# Side-chain swaps in an antibody Fv against a DUF4926 protein

The target was a bacterial protein containing DUF4926, a domain of unknown function. Its modelled binding site spanned several strands and neighbouring loops, with nonpolar side chains lying among polar and acidic ones.

Target sequence: MAELAFKELEAVALRQDLPEFGLVAGDVGTVVFVHLDGQGYEVEFTDADGRTLAVQTLLPDQLAAVRGRQILHVRPLTTATS

Starting antibody Fv: VH: QVQLQESGPGLVKPSETLSLTCTVSGFSVKYYPLHWVRQAPGKGLEWLGVILFGGLTGYNTPFTSRLTISVDTSKNQFSLKLSSVTAADTAVYYCARQQEMAFDHWGQGTLVTVSS VL: EIVLTQSPDFQSVTPKEKVTITCRASQSVSKFFHWYQQKPDQSPKLLIKHISTSLSGIPSRFSGSGSGTDFTLTINSLEAEDAATYYCQQMDFLSATFGQGTKLEIK

All structures and outcomes described here were predicted by computation and assessed at the interface, not measured. The prefixes H: and L: mark the binder's heavy and light chains, and target residues have no prefix. Numbering runs sequentially along each chain.

In the starting model, the first heavy-chain binding loop, CDR-H1, met the target loop from Leu18 to Phe21, and CDR-H2 reached Gln62. CDR-H3 lay against the strands at His35, Glu42 and Val55, while the light chain covered the region around Phe33, His35 and Leu36. Each candidate carried one swap and was compared with the parent sequence, meaning the best design up to that point.

## 1. Leucine in place of L:Phe32

With leucine in place of L:Phe32 in CDR-L1, computed binding went down sharply. The phenylalanine had rested against target Phe33 and His35, whereas the candidate could not be placed on the target with confidence. Leucine is also hydrophobic, so the missing feature was probably the broad, flat ring. Phenylalanine stayed.

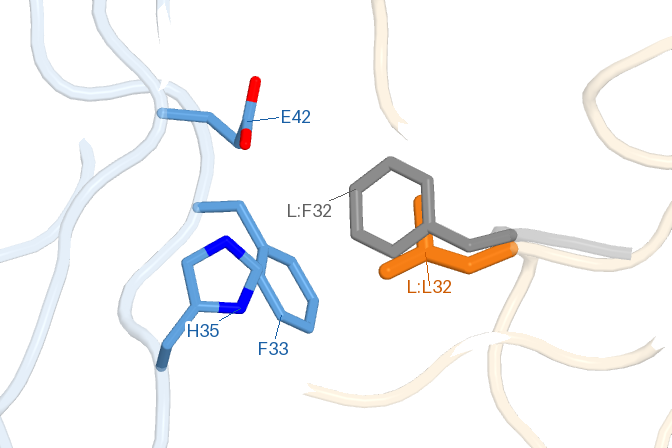
Leucine in place of L:Phe32 near target Phe33, His35 and Glu42, with the old side chain gray, the new one orange and target residues blue. Throughout, dashed lines are the polar contacts of just the one model drawn; the text goes by what most predictions agree on, which may be fewer bonds.

## 2. Proline in place of H:Glu100

Proline in place of H:Glu100 in CDR-H3 improved predicted binding. Both residues lay against target Val55, but neighbouring H:Gln99 gained a contact with target Phe21. Proline may have steadied the loop, and its nonpolar ring may have suited valine better than a charged side chain did. This candidate became the parent sequence.

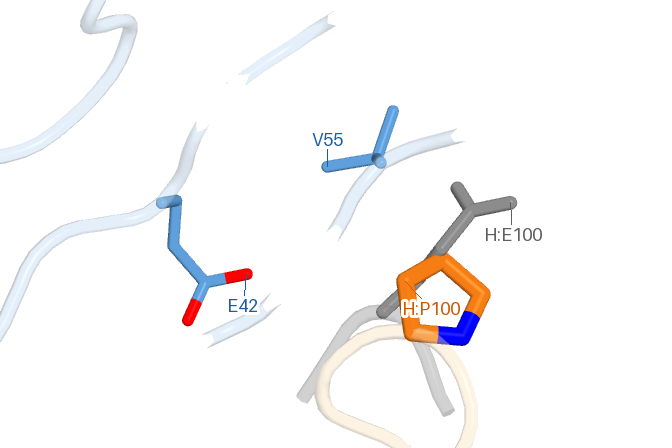
Proline in place of H:Glu100, with target Glu42 and Val55.

## 3. Leucine in place of L:Phe93

The candidate with leucine in place of L:Phe93 in CDR-L3 came out ahead in the prediction. Leucine kept the contacts with target His35, Leu36, Gln39 and Gly40 but gave up Thr57 and Leu59, while adjacent L:Leu94 now met target Leu36. The smaller side chain perhaps let the loop settle more comfortably. The swap was carried forward.

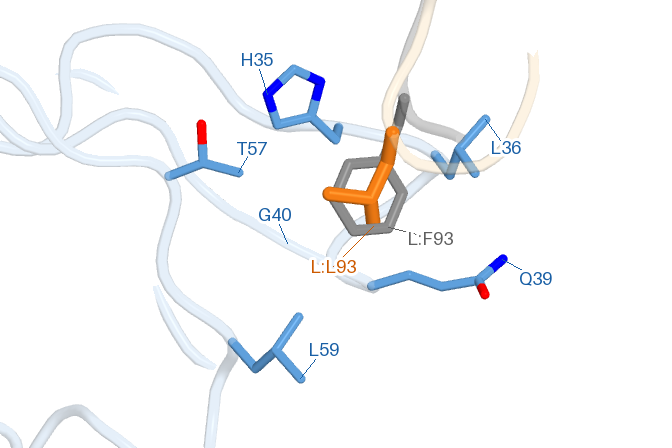
Leucine in place of L:Phe93, among target His35, Leu36, Gln39, Gly40, Thr57 and Leu59.

## 4. Arginine in place of H:Tyr31

Arginine in place of H:Tyr31 in CDR-H1 greatly reduced predicted binding. Tyrosine had lain along target Leu18, Pro19 and Glu20, of which arginine retained only Pro19. No salt bridge to Glu20 appeared, and the flexible, charged chain seemed a poor substitute for a ring covering this loop. The parent sequence was kept.

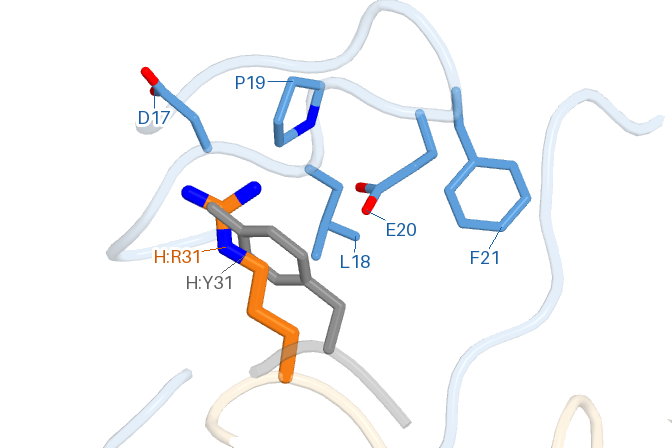
Arginine in place of H:Tyr31, beside target residues Asp17 through Phe21.

## 5. Lysine in place of H:Leu56

With lysine in place of H:Leu56 in CDR-H2, predicted binding was essentially unchanged. A nonpolar contact with target Leu59 gave way to a hydrogen bond with target Gln39, and H:Phe53 picked up a contact with target Leu18. The gains and the loss apparently balanced, and the swap was not adopted.

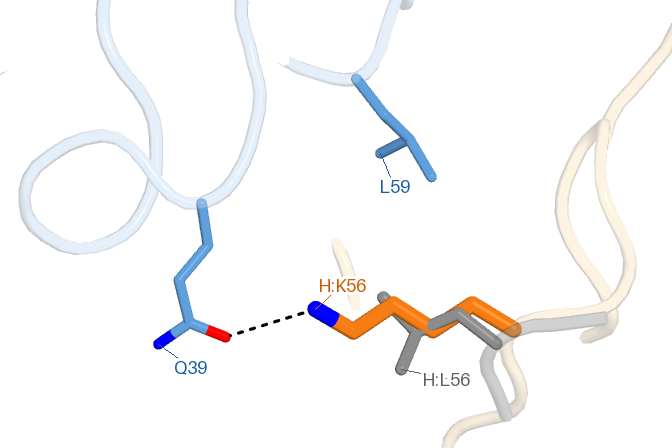
Lysine in place of H:Leu56, with target Gln39 and Leu59.

## 6. Asparagine in place of H:Met101

When asparagine stood in place of H:Met101 in CDR-H3, the modelled interface deteriorated severely. Methionine had fitted against target His35 and Glu42. The shorter asparagine stayed in contact with Glu42 and formed a hydrogen bond to it, but lost His35. That bond evidently could not make up for methionine's reach and nonpolar surface, and methionine remained.

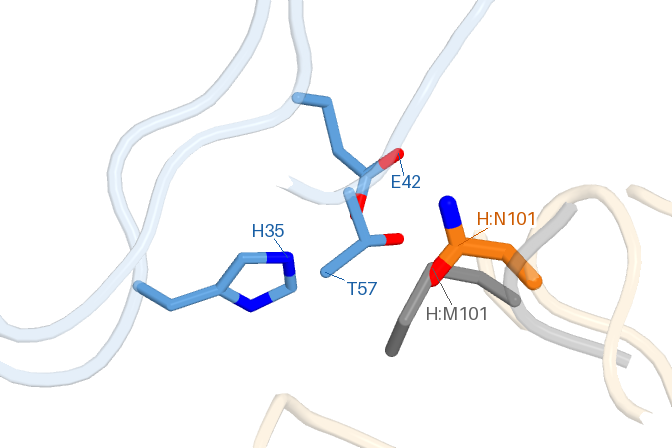
Asparagine in place of H:Met101, near target His35, Glu42 and Thr57.

## 7. Arginine in place of L:Leu93

Arginine in place of L:Leu93 came out far behind in the prediction. Leucine had nestled against target His35, Leu36, Gln39 and Gly40, but the candidate had no reliable bound arrangement. A long, charged side chain was plausibly hard to accommodate on this partly nonpolar patch. Leucine was retained.

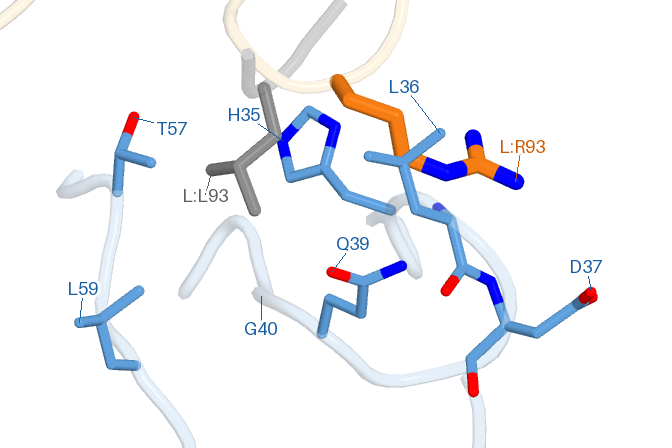
Arginine in place of L:Leu93, overlaid on the earlier design's pose near target His35, Leu36, Asp37, Gln39 and Gly40.

## 8. Asparagine in place of L:Ser30

Asparagine in place of L:Ser30 in CDR-L1 left computed binding about level. Each side chain touched target Phe33, which suggested that either small polar residue could serve here. The parent sequence kept its serine.

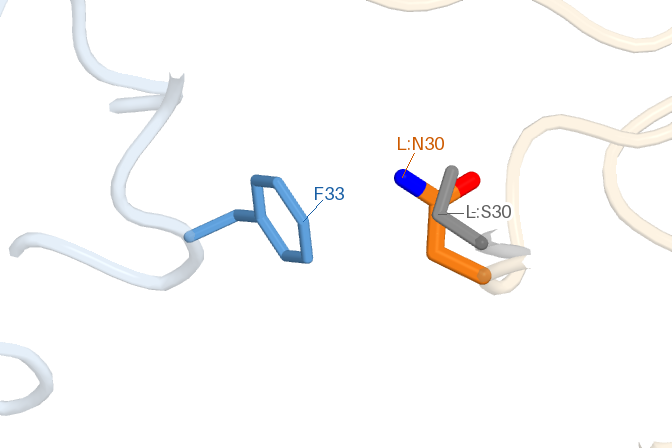
Asparagine in place of L:Ser30, next to target Phe33.

## 9. Valine in place of H:Gln99

With valine in place of H:Gln99 in CDR-H3, computed binding went down. Glutamine had leaned on target Phe21 and formed hydrogen bonds to Gln56 and the backbone of Val55. Valine made no consistent contact with the target, presumably because it is shorter and lacks an amide to engage the strand. The swap was set aside.

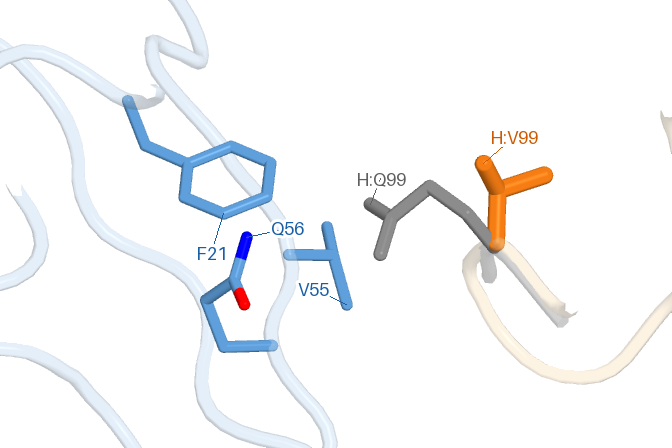
Valine in place of H:Gln99, with target Phe21, Val55 and Gln56.

## 10. Valine in place of H:Leu56

The candidate with valine in place of H:Leu56 came out roughly even with the parent sequence in the prediction. Valine preserved the contact with target Leu59, so a shorter hydrophobic side chain appeared sufficient. Together with the lysine result, this pointed to a tolerant position. Leucine stayed.

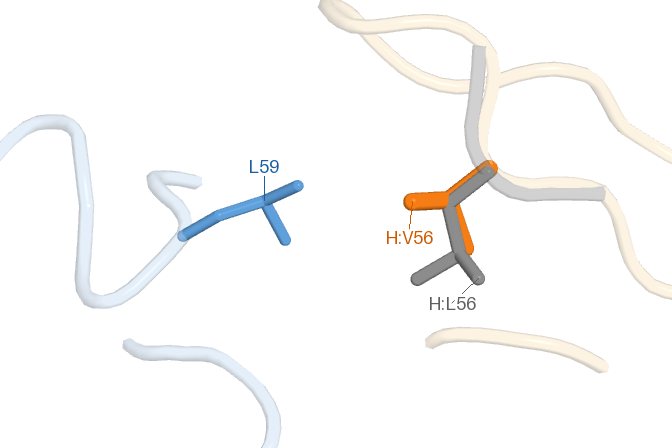
Valine in place of H:Leu56, beside target Leu59.

## 11. Proline in place of H:Phe53

With proline in place of H:Phe53 in CDR-H2, the modelled interface improved. Phenylalanine had rested on target Gln62, whereas proline only grazed target Leu59. The contacts did not explain the gain, although a change in loop shape or stiffness was possible. This candidate became the parent sequence.

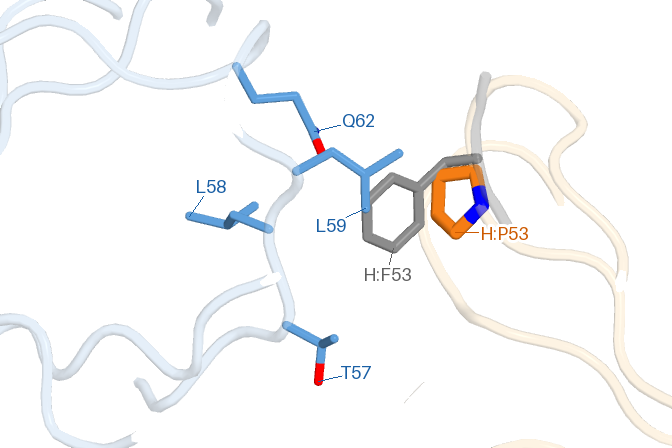
Proline in place of H:Phe53, near target Thr57, Leu58, Leu59 and Gln62.

## 12. Valine in place of H:Tyr31

Valine in place of H:Tyr31 reduced predicted binding. Tyrosine's coverage of target Leu18, Pro19 and Glu20 gave way to glancing contacts with Glu20, Phe21 and Gln56. Elsewhere, H:Gln99 lost target Phe21 and L:Phe32 lost target Glu42, hinting at a shift in how the binder sat. As with arginine, the ring's surface seemed to be missed, and tyrosine was kept.

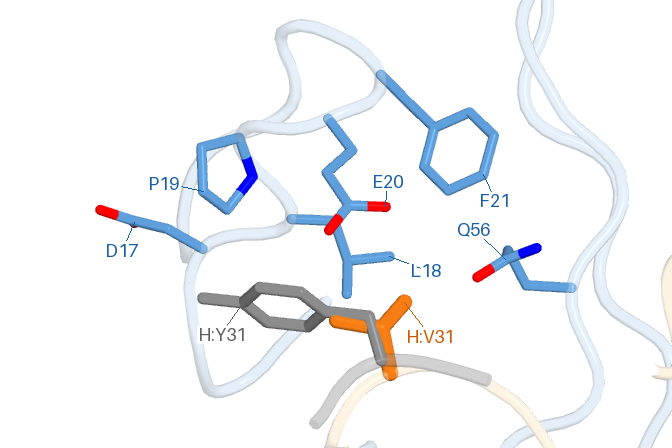
Valine in place of H:Tyr31, with target Asp17 through Phe21 and Gln56.

## 13. Histidine in place of H:Met101

Histidine in place of H:Met101 sent computed binding steeply down. Like asparagine, it touched and hydrogen-bonded to target Glu42 but lost His35. It also pressed against target Val55, and the hydrogen bond from H:Gln99 to that residue's backbone disappeared. Both results suggested that this space suited a flexible, nonpolar chain better than a polar group. Methionine remained.

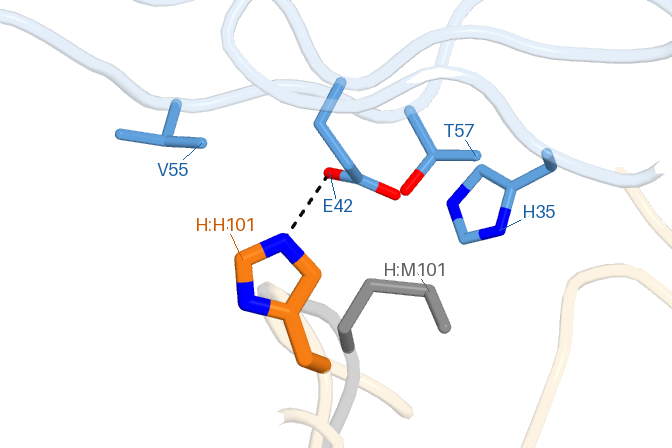
Histidine in place of H:Met101, among target His35, Glu42, Val55 and Thr57.

## 14. Histidine in place of H:Phe27

The candidate with histidine in place of H:Phe27 in CDR-H1 came out behind in the prediction. Both rings merely brushed target Glu20, so the contacts offered no explanation. Phenylalanine at this position often supports the loop from within, which a more polar ring might do less well. The swap was not retained.

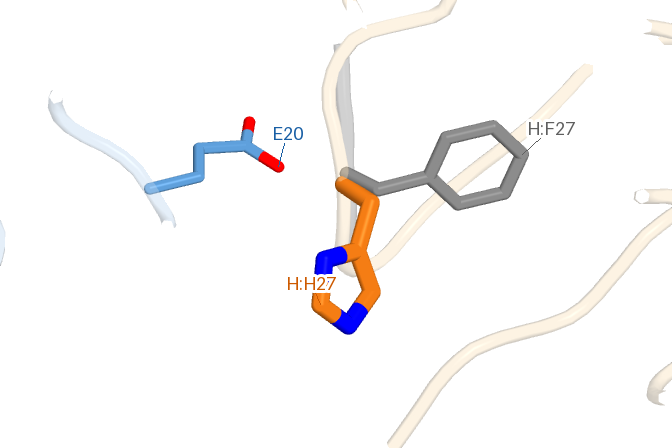
Histidine in place of H:Phe27, near target Glu20.

## 15. Tyrosine in place of L:Leu93

With tyrosine in place of L:Leu93, predicted binding was greatly reduced. Leucine had sat against target His35, Leu36, Gln39 and Gly40, but the candidate's position on the target was uncertain. Since phenylalanine had been accommodated here in earlier designs, ring size alone seemed an incomplete explanation. The added hydroxyl may have been crowded or left without a partner. Leucine stayed.

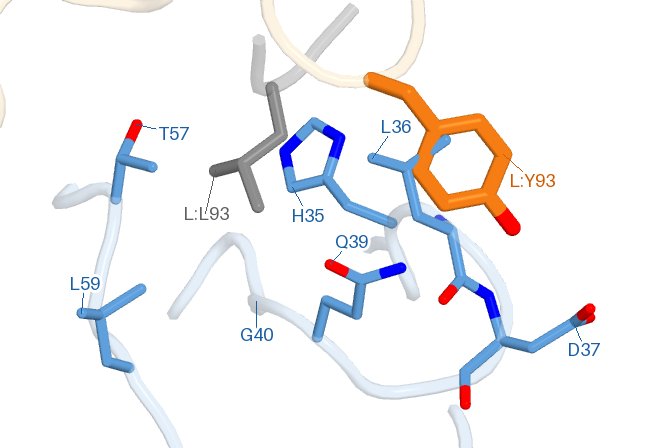
Tyrosine in place of L:Leu93, overlaid on the earlier design's pose near target His35, Leu36, Gln39, Gly40, Thr57 and Leu59.

## 16. Tryptophan in place of L:Phe32

Tryptophan in place of L:Phe32 left predicted binding about the same. It met target Phe33, His35 and Glu42 as phenylalanine had, and L:Asp92 gained a contact with target Leu36. Set beside the leucine result, this suggested that an aromatic face mattered but a larger one added little. The parent sequence was kept.

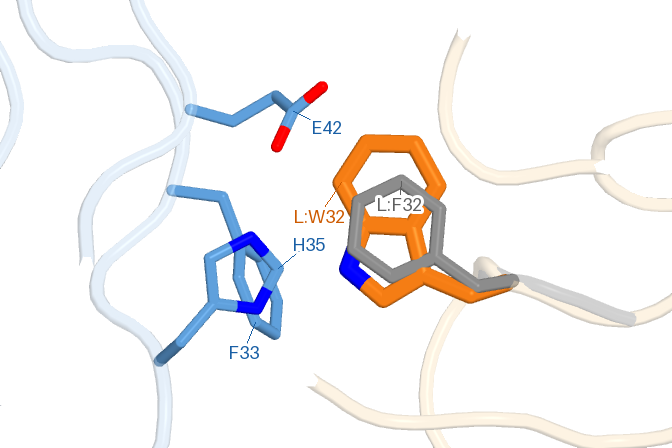
Tryptophan in place of L:Phe32, with target Phe33, His35 and Glu42.

## The resulting design and what the predictions favored

The best design carried proline in place of H:Glu100, leucine in place of L:Phe93 and proline in place of H:Phe53. It came out far ahead of the starting Fv in the prediction, and its interface was modelled with confidence.

Final sequence: VH: QVQLQESGPGLVKPSETLSLTCTVSGFSVKYYPLHWVRQAPGKGLEWLGVILPGGLTGYNTPFTSRLTISVDTSKNQFSLKLSSVTAADTAVYYCARQQPMAFDHWGQGTLVTVSS VL: EIVLTQSPDFQSVTPKEKVTITCRASQSVSKFFHWYQQKPDQSPKLLIKHISTSLSGIPSRFSGSGSGTDFTLTINSLEAEDAATYYCQQMDLLSATFGQGTKLEIK

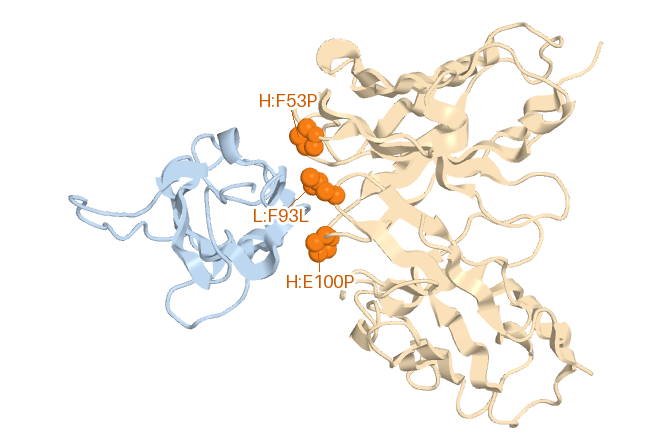
The whole final complex, with the target pale blue, the binder pale orange and side chains that differ from the start as orange spheres.

The predictions favored aromatic rings at separate parts of the site: tyrosine at H:31 over target Leu18 to Glu20, and phenylalanine or tryptophan at L:32 against Phe33 and His35. H:Tyr32 and the backbone of H:Ser28 also formed hydrogen bonds to target Glu20, although neither position was varied.

Along the strands, the models preferred glutamine at H:99 for hydrogen bonds to Gln56 and the Val55 backbone, proline at H:100 against Val55, and flexible, nonpolar methionine at H:101 against His35 and Glu42. The patch around target Leu36 was best served by medium-sized, hydrophobic leucine at L:93. Proline at H:53 and phenylalanine at H:27 were favored despite little direct contact, while H:56 and L:30 tolerated the swaps tried.

The predictions weighed against removing the rings at H:31 and L:32, shortening H:99 to valine, and placing arginine or tyrosine at L:93. They also disfavored polar replacements at H:101, even when these added a hydrogen bond to the target.